The site on this SUI1 domain-containing protein from Monilinia poses a mixed chemical problem. Long, positively charged side chains stand beside small residues and exposed backbone, so a binder has to reconcile charge pairing, hydrogen bonding and close packing on one surface. The starting design is a 69-residue minibinder that meets it with two helices.

Target sequence: MLPPIKMEQVENLKTVDPFADAGDVDLKSTNKIHIRSQQVSGPTKRDKEGNVKPRLVTTISGLPDRFDKKKILQFIKKKLACAGTIINDETWGEVIQLQGDLREEVQDFVSDRNGLELSRDLIVLH

Starting binder: NMLSYLMNMPIYYALSDLLFDIMDFMKDNADELSPEQQRMLKKMVHEVDDMQDRVKEILEEQEAAMAAQ

A model of the two together, with the target as the first chain:
């Protein structure tokens, strides 16, 4: 599997330079799209059985820079009837954060023909 | 202290809690809600989320102003 990303010559939007491996050059944000569920702080809620009900968010990081994250966020909010915002991360830059555990819904959106039309092979669910 | 209170503004967190409650209600009662009721609740989610965006902008401006003292 070493060369397949480097061999996407049909989609000539991204050129991989074989010489660029000399430094700490990490193209992580252009290689994989990470969709995570994370527990966040908030008032403690409990279900009917007394178990703690975790407050979850979904984050989307690694979207290629050509995508307008604000427009994507607005589209997702409308399509999924959810709340969300843009956060800034030192590693990933602008990251989309949605309220709730929406990992599967986001994966479907990212790969859908009416969404971002990206390959599911680029998506890492956490 | 007053600065700490402003940075953890209760309105922001109250709106977040309301959003979780509305979305949980829609999920828990999906089979019992009419299409019109679902449409109304989705609209409410959108409106409360917009309010939270405005509150977030205010907090960020206050943080930037305090950092620029």
């Amino acid at each position: 599997m070493l060369p397949p990303i480097k061999m996407e010559q049909v989609e000539n939007l991204k050129t991989v330079d074989p010489f660029a491996d000399a430094g700490d050059v990490d193209l992580k944000s252009t290689n994989k799209i990470h969709i995570r569920s994370q527990q966040v702080s908030g008032p403690t809620k409990r279900d009917k059985e007394g178990n703690v009900k975790p407050r979850l968010v979904t984050t989307i990081s690694g979207l290629p820079d050509r995508f307008d994250k604000k427009k994507i966020l607005q589209f997702i909010k409308k399509k999924l009837a959810c709340a969300g915002t843009i956060i800034n991360d030192e590693t990933w830059g602008e990251v989309i954060q949605l309220q709730g555990d929406l990992r599967e819904e986001v994966q479907d959106f990212v790969s859908d023909r009416n969404g971002l039309e990206l390959s599911r092979d680029l998506i890492v669910l956490h | 202290n007053m600065l700490s209170y402003l940075m953890n503004m209760p309105i922001y967190y109250a709106l977040s809690d309301l959003l979780f409650d509305i979305m949980d209600f829609m999920k828990d009662n999906a089979d019992e809600l009419s299409p019109e009721q679902q449409r109304m609740l989705k609209k409410m989610v959108h409106e409360v989320d917009d309010m939270q965006d405005r509150v977030k902008e205010i907090l960020e401006e206050q943080e930037a102003a305090m950092a620029a003292q």

Nothing here is measured: the structures are predicted, and every verdict on binding is computed from their interfaces. Each variant is built on the current lead, initially the starting design, and compared with it. Swapped residues always belong to the binder, and the partners they touch belong to the target.

## Variant 1

Lys42Ala + Asp49Thr alters helix 2. Lys42 rests on target Ala81, while Asp49 forms a salt bridge with Lys77, packs against Lys77 and Ala83, and hydrogen-bonds to the Gly84 backbone. This variant is predicted to be a weaker binder than the lead. It has no reliable pose, so lost packing and lost charge are both only possible causes.

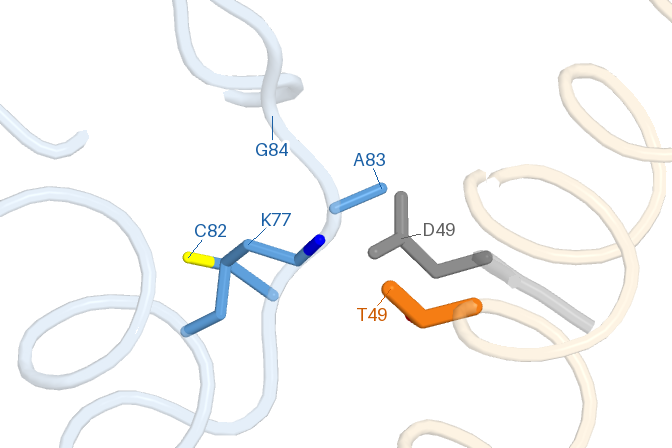
Asp49Thr near target Lys77, Ala83 and Gly84, with the old side chain gray, the new one orange and target residues blue. Dashes in these pictures mark polar contacts in a single prediction; some don't hold up in repeat predictions, and the text doesn't count them.

## Variant 2

Lys42Glu + Asp49Glu + Lys56Glu changes the same positions plus Lys56, which hydrogen-bonds to target Thr85 and the Ile86 backbone. The complex is expected to form far less readily, and its arrangement is uncertain. Glu49 keeps the negative charge, so adding acid along this helix seems insufficient, even facing a lysine.

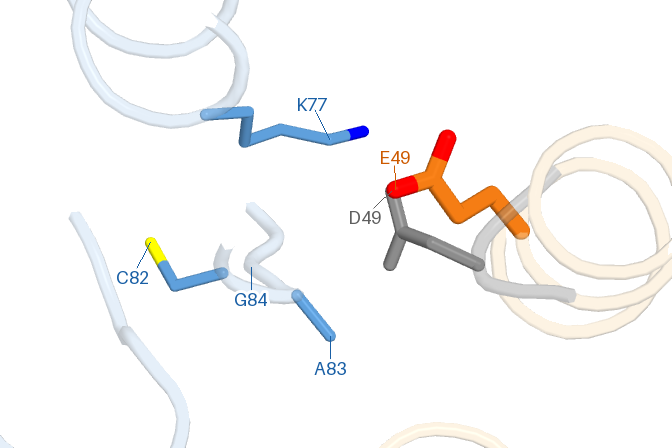
Asp49Glu beside target Lys77, Ala83 and Gly84.

## Variant 3

Asp24Glu + Asp49Ile + Lys56Tyr lengthens the helix 1 acid paired with target Lys53 and replaces the partners of Lys77 and Thr85. In the model, this renders the binder much less sticky. No dependable pose emerges, though branched, nonpolar isoleucine plausibly suits the polar spot by Lys77 poorly.

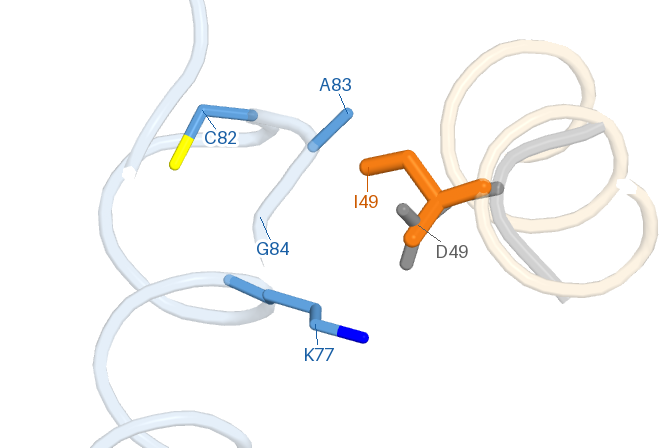
Asp49Ile, overlaid on the earlier pose, near target Lys77, Ala83 and Gly84.

## Variant 4

Leu19His + Asp21Ile + Lys42Ala changes residues that respectively pack against target Ala83 and Gln99, pair with Lys45, and rest on Ala81. Predicted binding gets much worse, with no settled geometry. Isoleucine cannot form the salt bridge to Lys45, which may contribute.

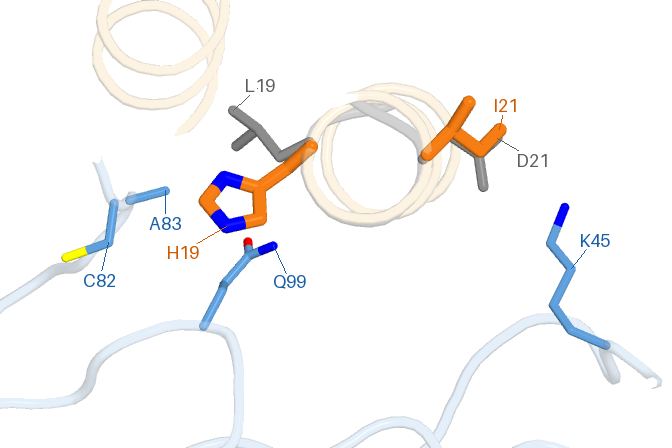
Leu19His and Asp21Ile, overlaid on the earlier pose, with target Lys45, Ala83 and Gln99.

## Variant 5

Leu19Asn + Phe20Leu + Met23Thr reworks the nonpolar face of helix 1. All three old residues touch target Gln99; Leu19 also meets Ala83, Phe20 meets Arg55 and Leu56, and Met23 meets Cys82. The variant is a weaker binder by prediction. Its placement is unclear, but the shorter side chains at 20 and 23 may fall short of the target.

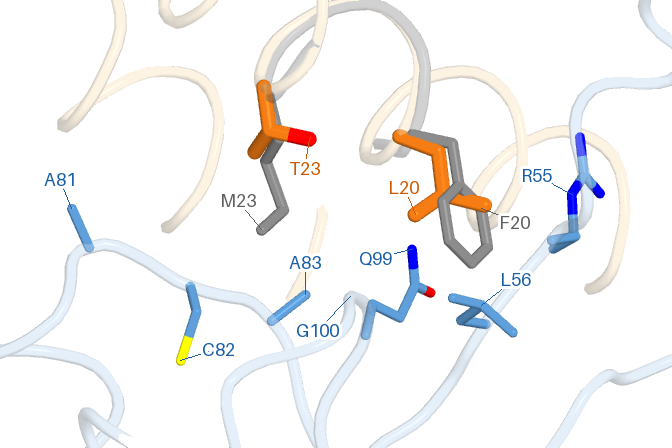
Phe20Leu and Met23Thr, overlaid on the earlier pose, near target Arg55, Leu56, Cys82 and Gln99.

## Variant 6

Asp24Asn + Asp53Val neutralizes the acids paired with target Lys53 and Lys77. The modelled complex forms less readily and has no trustworthy pose. Weaker attraction to these lysines is a reasonable explanation.

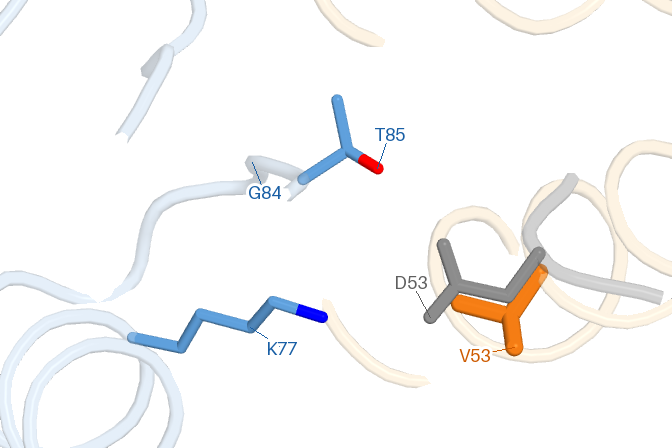
Asp53Val beside target Lys77, Gly84 and Thr85.

## Variant 7

In Asp17Asn + Gln52Met, the old Asp17 packs against target Pro43 and pairs with Arg55, while Gln52, on helix 2, only grazes Gln99. The swaps leave the binder less sticky in the prediction. Without a reliable pose, the cause stays open.

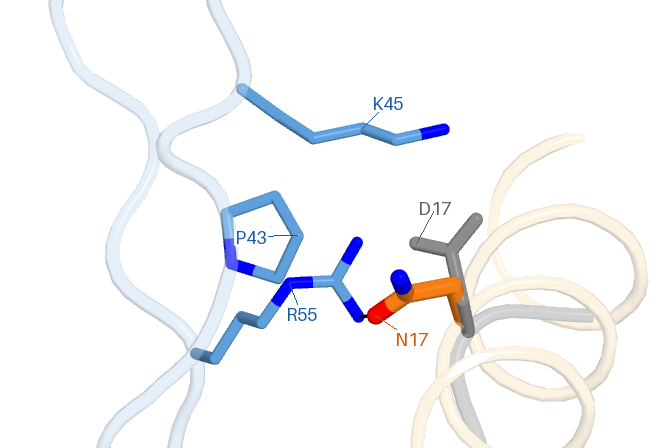
Asp17Asn with target Pro43, Lys45 and Arg55.

## Variant 8

Asp17Asn + Leu19Met + Met23Val changes the partner of target Arg55 and the residues lying against Ala83 and Cys82. Computed binding gets worse, and the binder's position is unresolved. Valine's short reach at 23 is one candidate cause.

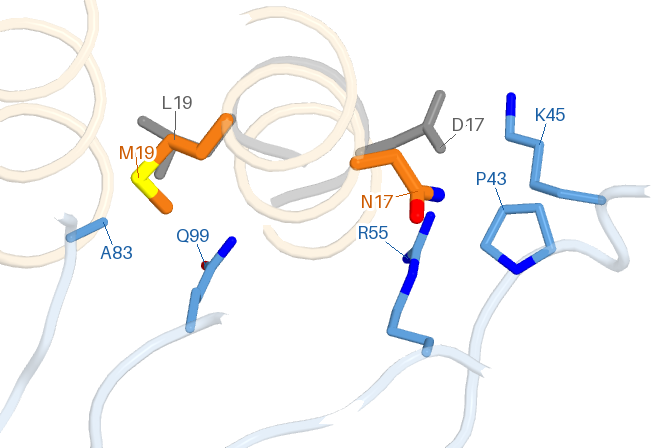
Asp17Asn and Leu19Met, overlaid on the earlier pose, with target Pro43, Arg55, Ala83 and Gln99.

## Variant 9

Ser16His + Asp49Ile replaces a helix 1 serine that hydrogen-bonds to target Gln99, along with the acid by Lys77. This variant is predicted to be a far weaker binder. No credible pose results, and either larger side chain could crowd the target.

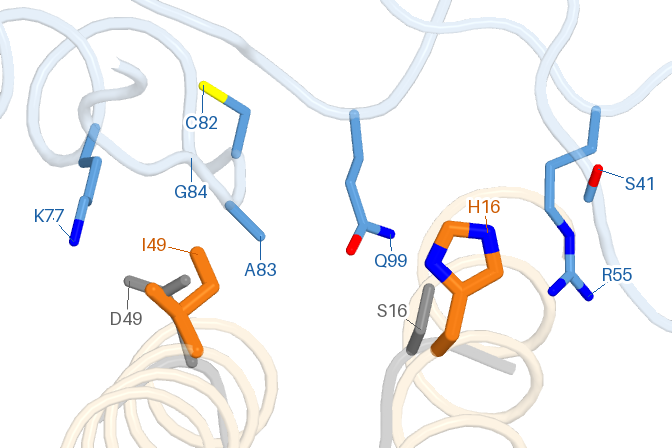
Asp49Ile and Ser16His, overlaid on the earlier pose, near target Arg55, Lys77, Gly84 and Gln99.

## Variant 10

Asp21Gln + Asp49Phe removes the charges facing target Lys45 and Lys77. The complex is expected to form much less readily, again without a defined arrangement. A phenyl ring may be too bulky for the space against Ala83 and Gly84.

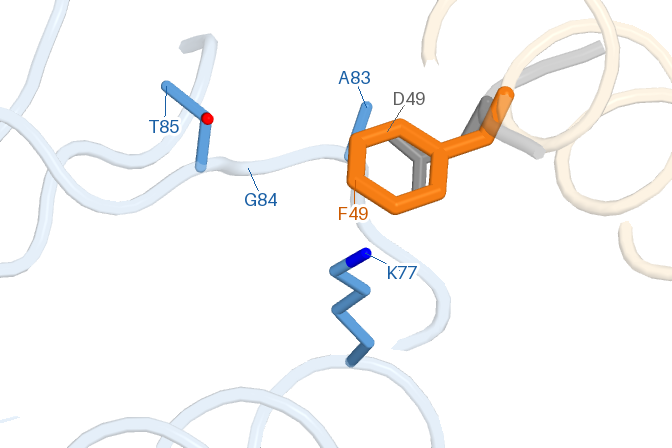
Asp49Phe beside target Lys77, Ala83, Gly84 and Thr85.

## Variant 11

Phe20Leu + Met23Ser + Gln52Asp changes the residues covering target Leu56 and Cys82 and the one skimming Gln99. The modelled binder becomes less sticky. Its pose is uncertain, but as in variant 5, shortening positions 20 and 23 accompanies a loss.

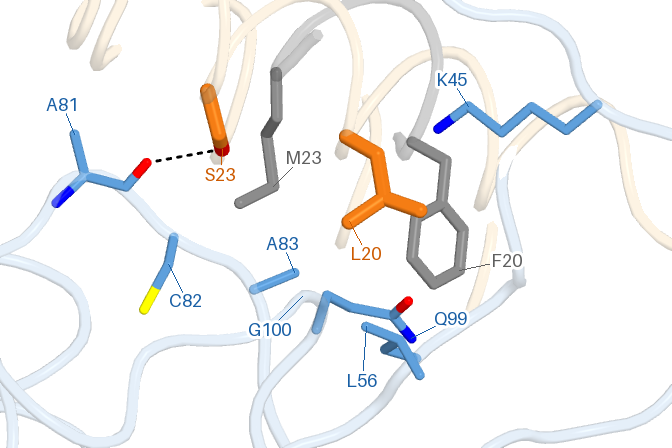
Phe20Leu and Met23Ser near target Leu56, Cys82 and Gln99.

## Variant 12

Asp17Asn + Phe20Tyr alters two neighbors of target Arg55: Asp17 pairs with it and touches Pro43, and Phe20 packs against it, Leu56 and Gln99. Predicted binding gets much better, and both swaps enter the lead.

Asn17 stays against Pro43 and now hydrogen-bonds to Arg55. Tyr20 keeps the packing on Arg55 and Gln99 and adds a hydrogen bond to the Leu56 backbone, which phenylalanine's ring cannot make. Since Asn17 also appears in two losing variants, tyrosine is the likelier contributor, though neither swap is tested alone.

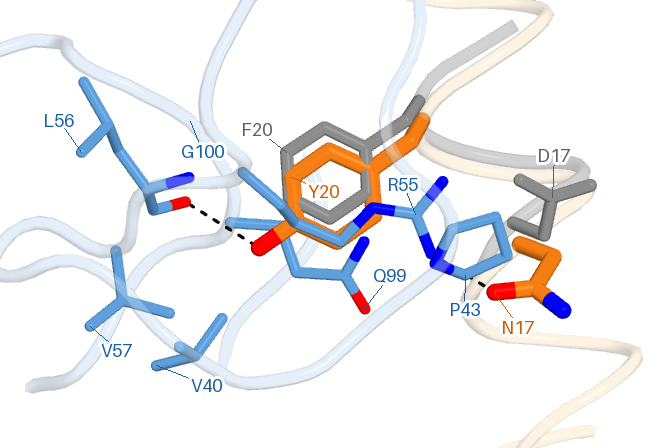
Phe20Tyr and Asp17Asn with target Pro43, Arg55, Leu56 and Gln99.

## Variant 13

Lys43Arg + His46Leu concerns helix 2, where Lys43 has no lasting target contact and His46 brushes Lys77, Lys78 and Ala81. The variant is essentially no different from the lead in predicted binding and is set aside. Arg43 also makes no stable contact, and Leu46 packs against Lys77, apparently too little to matter.

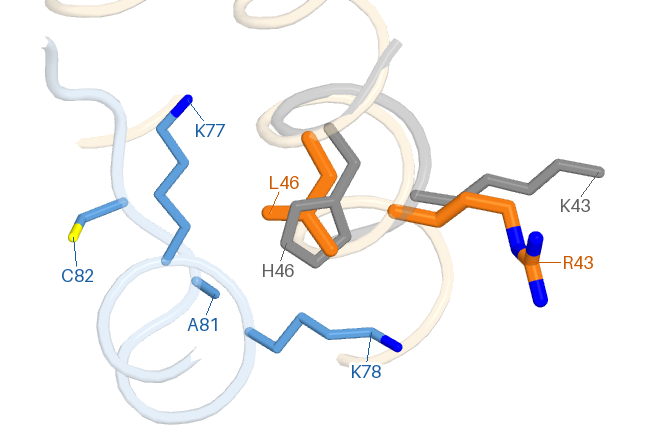
His46Leu and Lys43Arg near target Lys77, Lys78 and Ala81.

## Variant 14

Lys42Val + Asp49Ile replaces the lysine on target Ala81 and the aspartate that, in this lead, pairs with Lys77 and touches Ala83. The computed complex forms far less readily, with no dependable pose. Every variant containing Ile49 has fared badly, which implicates it without isolating it.

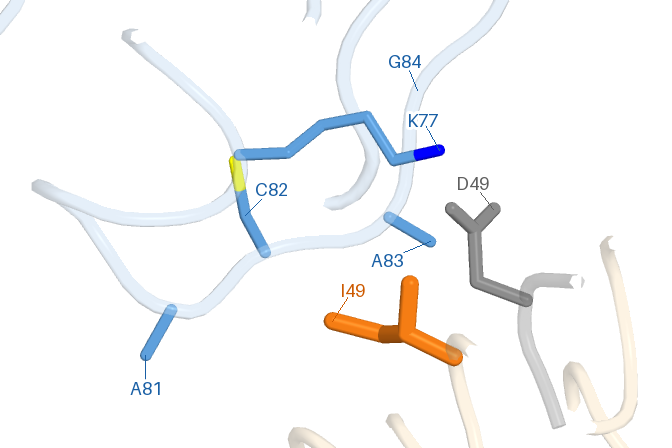
Asp49Ile beside target Lys77, Ala83 and Gly84.

## Variant 15

Leu19Ala + Met23Arg + His46Leu changes the leucine on target Ala83 and Gln99, the methionine on Cys82 and Gln99, and the histidine skirting Lys77, Lys78 and Ala81. Together they make the binder stickier in the model, and all three are carried forward.

The binder shifts. Arg23 packs against Cys82 and hydrogen-bonds to the backbone of Leu80 and Ala81, whose carbonyls are natural partners for a guanidinium group. Ala19 makes only glancing contact, and Leu46 now lies against Lys77, Lys78 and Ala81. The Tyr20 backbone gains a hydrogen bond to Gln99, and Asp21 pairs with Arg55 as Asn17 lets go of it. The smaller residue at 19 may let the helices settle differently.

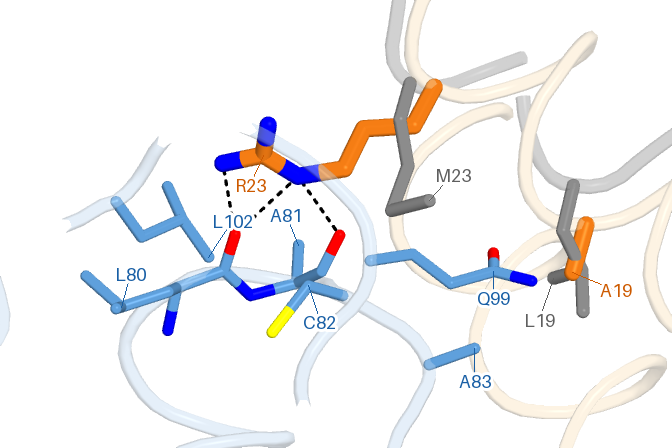
Met23Arg and Leu19Ala with target Leu80, Ala81, Cys82, Ala83 and Gln99.

## Variant 16

Arg23Met + Lys42Ile replaces the arginine bonded to the target's Leu80 and Ala81 backbone and the lysine resting on Ala81. Predicted binding gets much worse.

Met23 packs against Cys82 and Gln99, and Ile42 still touches Ala81, but the arginine's hydrogen bonds are gone. The pose moves, Leu46 leaves Lys78 and Ala81, and the Tyr20 backbone loses Gln99. This suggests that Arg23 anchors the arrangement, although Ile42 may share responsibility.

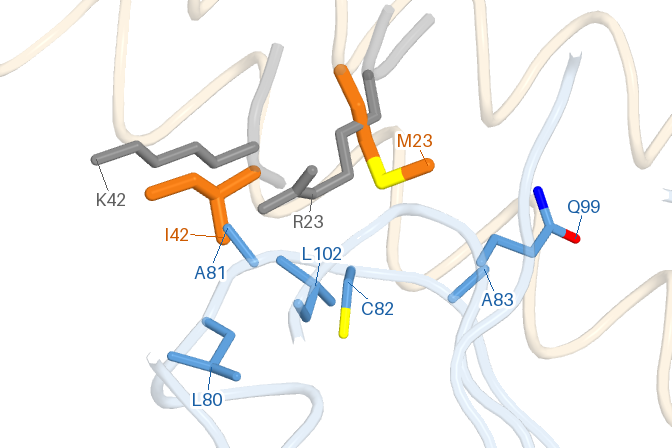
Arg23Met and Lys42Ile near target Leu80, Ala81, Cys82 and Gln99.

## Variant 17

Ala19Ser + Tyr20Phe adds a hydroxyl to the alanine grazing target Ala83 and Gln99 and removes the one from the tyrosine bonded to the Leu56 backbone. The variant is predicted to be a far weaker binder.

Ser19 hydrogen-bonds to Gln99, Asn17 regains Arg55, and Phe20 keeps its packing, yet the Leu56 bond disappears. Together with variant 12, this points to the tyrosine hydroxyl, though a cost from Ser19 remains possible.

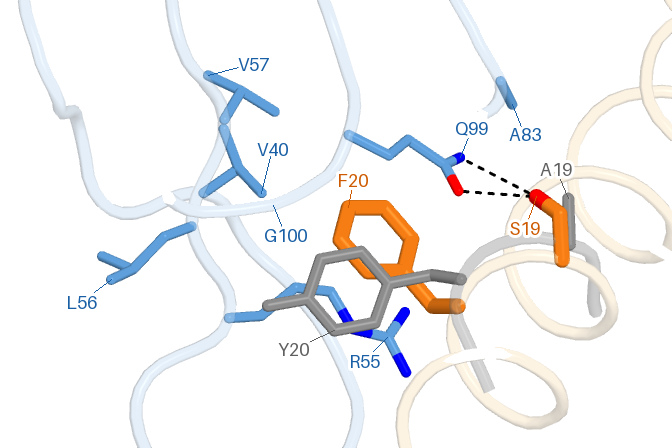
Tyr20Phe and Ala19Ser with target Arg55, Leu56, Ala83 and Gln99.

## Variant 18

Pro10Arg + Asp49Ser changes a helix 1 proline with no persistent target contact and the aspartate engaging Lys77, Ala83 and the Gly84 backbone. The complex is expected to form more readily, and both swaps are kept.

Ser49 hydrogen-bonds to Lys77 and packs against Ala83, while Arg10 finds no steady partner. Ser16 and Asn17 gain hydrogen bonds to Arg55, which Asp21 releases. Position 49 seems to need compact polarity more than charge, since variants with threonine, glutamate, isoleucine or phenylalanine there all lose. Removing proline might also steady helix 1, so the credit cannot be divided.

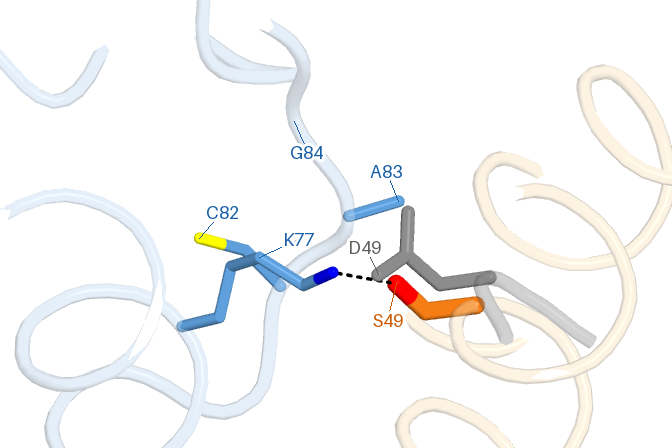
Asp49Ser beside target Lys77, Ala83 and Gly84.

## The resulting design

Variant 18 is the best overall, with a confidently modelled interface and far better predicted binding than the start. It carries Pro10Arg + Asp17Asn + Leu19Ala + Phe20Tyr + Met23Arg + His46Leu + Asp49Ser.

Final binder: NMLSYLMNMRIYYALSNLAYDIRDFMKDNADELSPEQQRMLKKMVLEVSDMQDRVKEILEEQEAAMAAQ

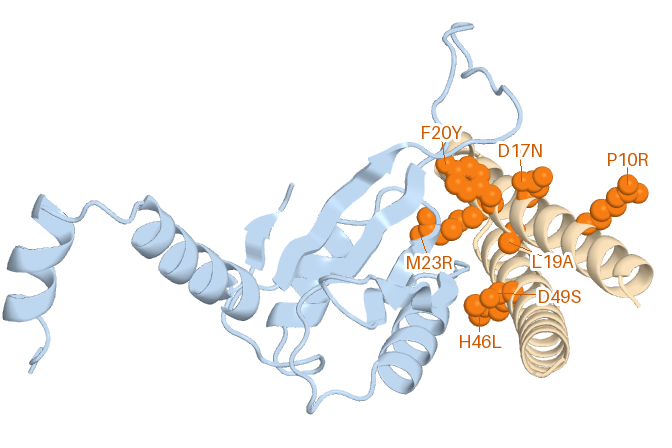
The whole final complex, with the target pale blue, the binder pale orange and side chains that differ from the start as orange spheres.

## What this target wants

On helix 1, the predictions favor side chains that both pack and hydrogen-bond to exposed target backbone: tyrosine at 20 for Leu56, and arginine at 23 for Leu80 and Ala81. Alanine at 19 accompanies them, while small polar residues at 16 and 17 engage Arg55, with Ser16 also reaching Gln99.

On helix 2, they favor packing from Lys42, Val45 and Leu46 around target Ala81 and Cys82, and a small polar residue at 49 by Lys77. Binder acids meet the surrounding lysines: Asp21 with Lys45, Asp24 and Asp28 with Lys53, and Asp53 with Lys77.

The predictions disfavor bulky or branched residues at 49, shorter side chains at 20 and 23, loss of the Tyr20 hydroxyl, and neutralizing the acids at 21, 24 and 53. Each preference is inferred from combined swaps.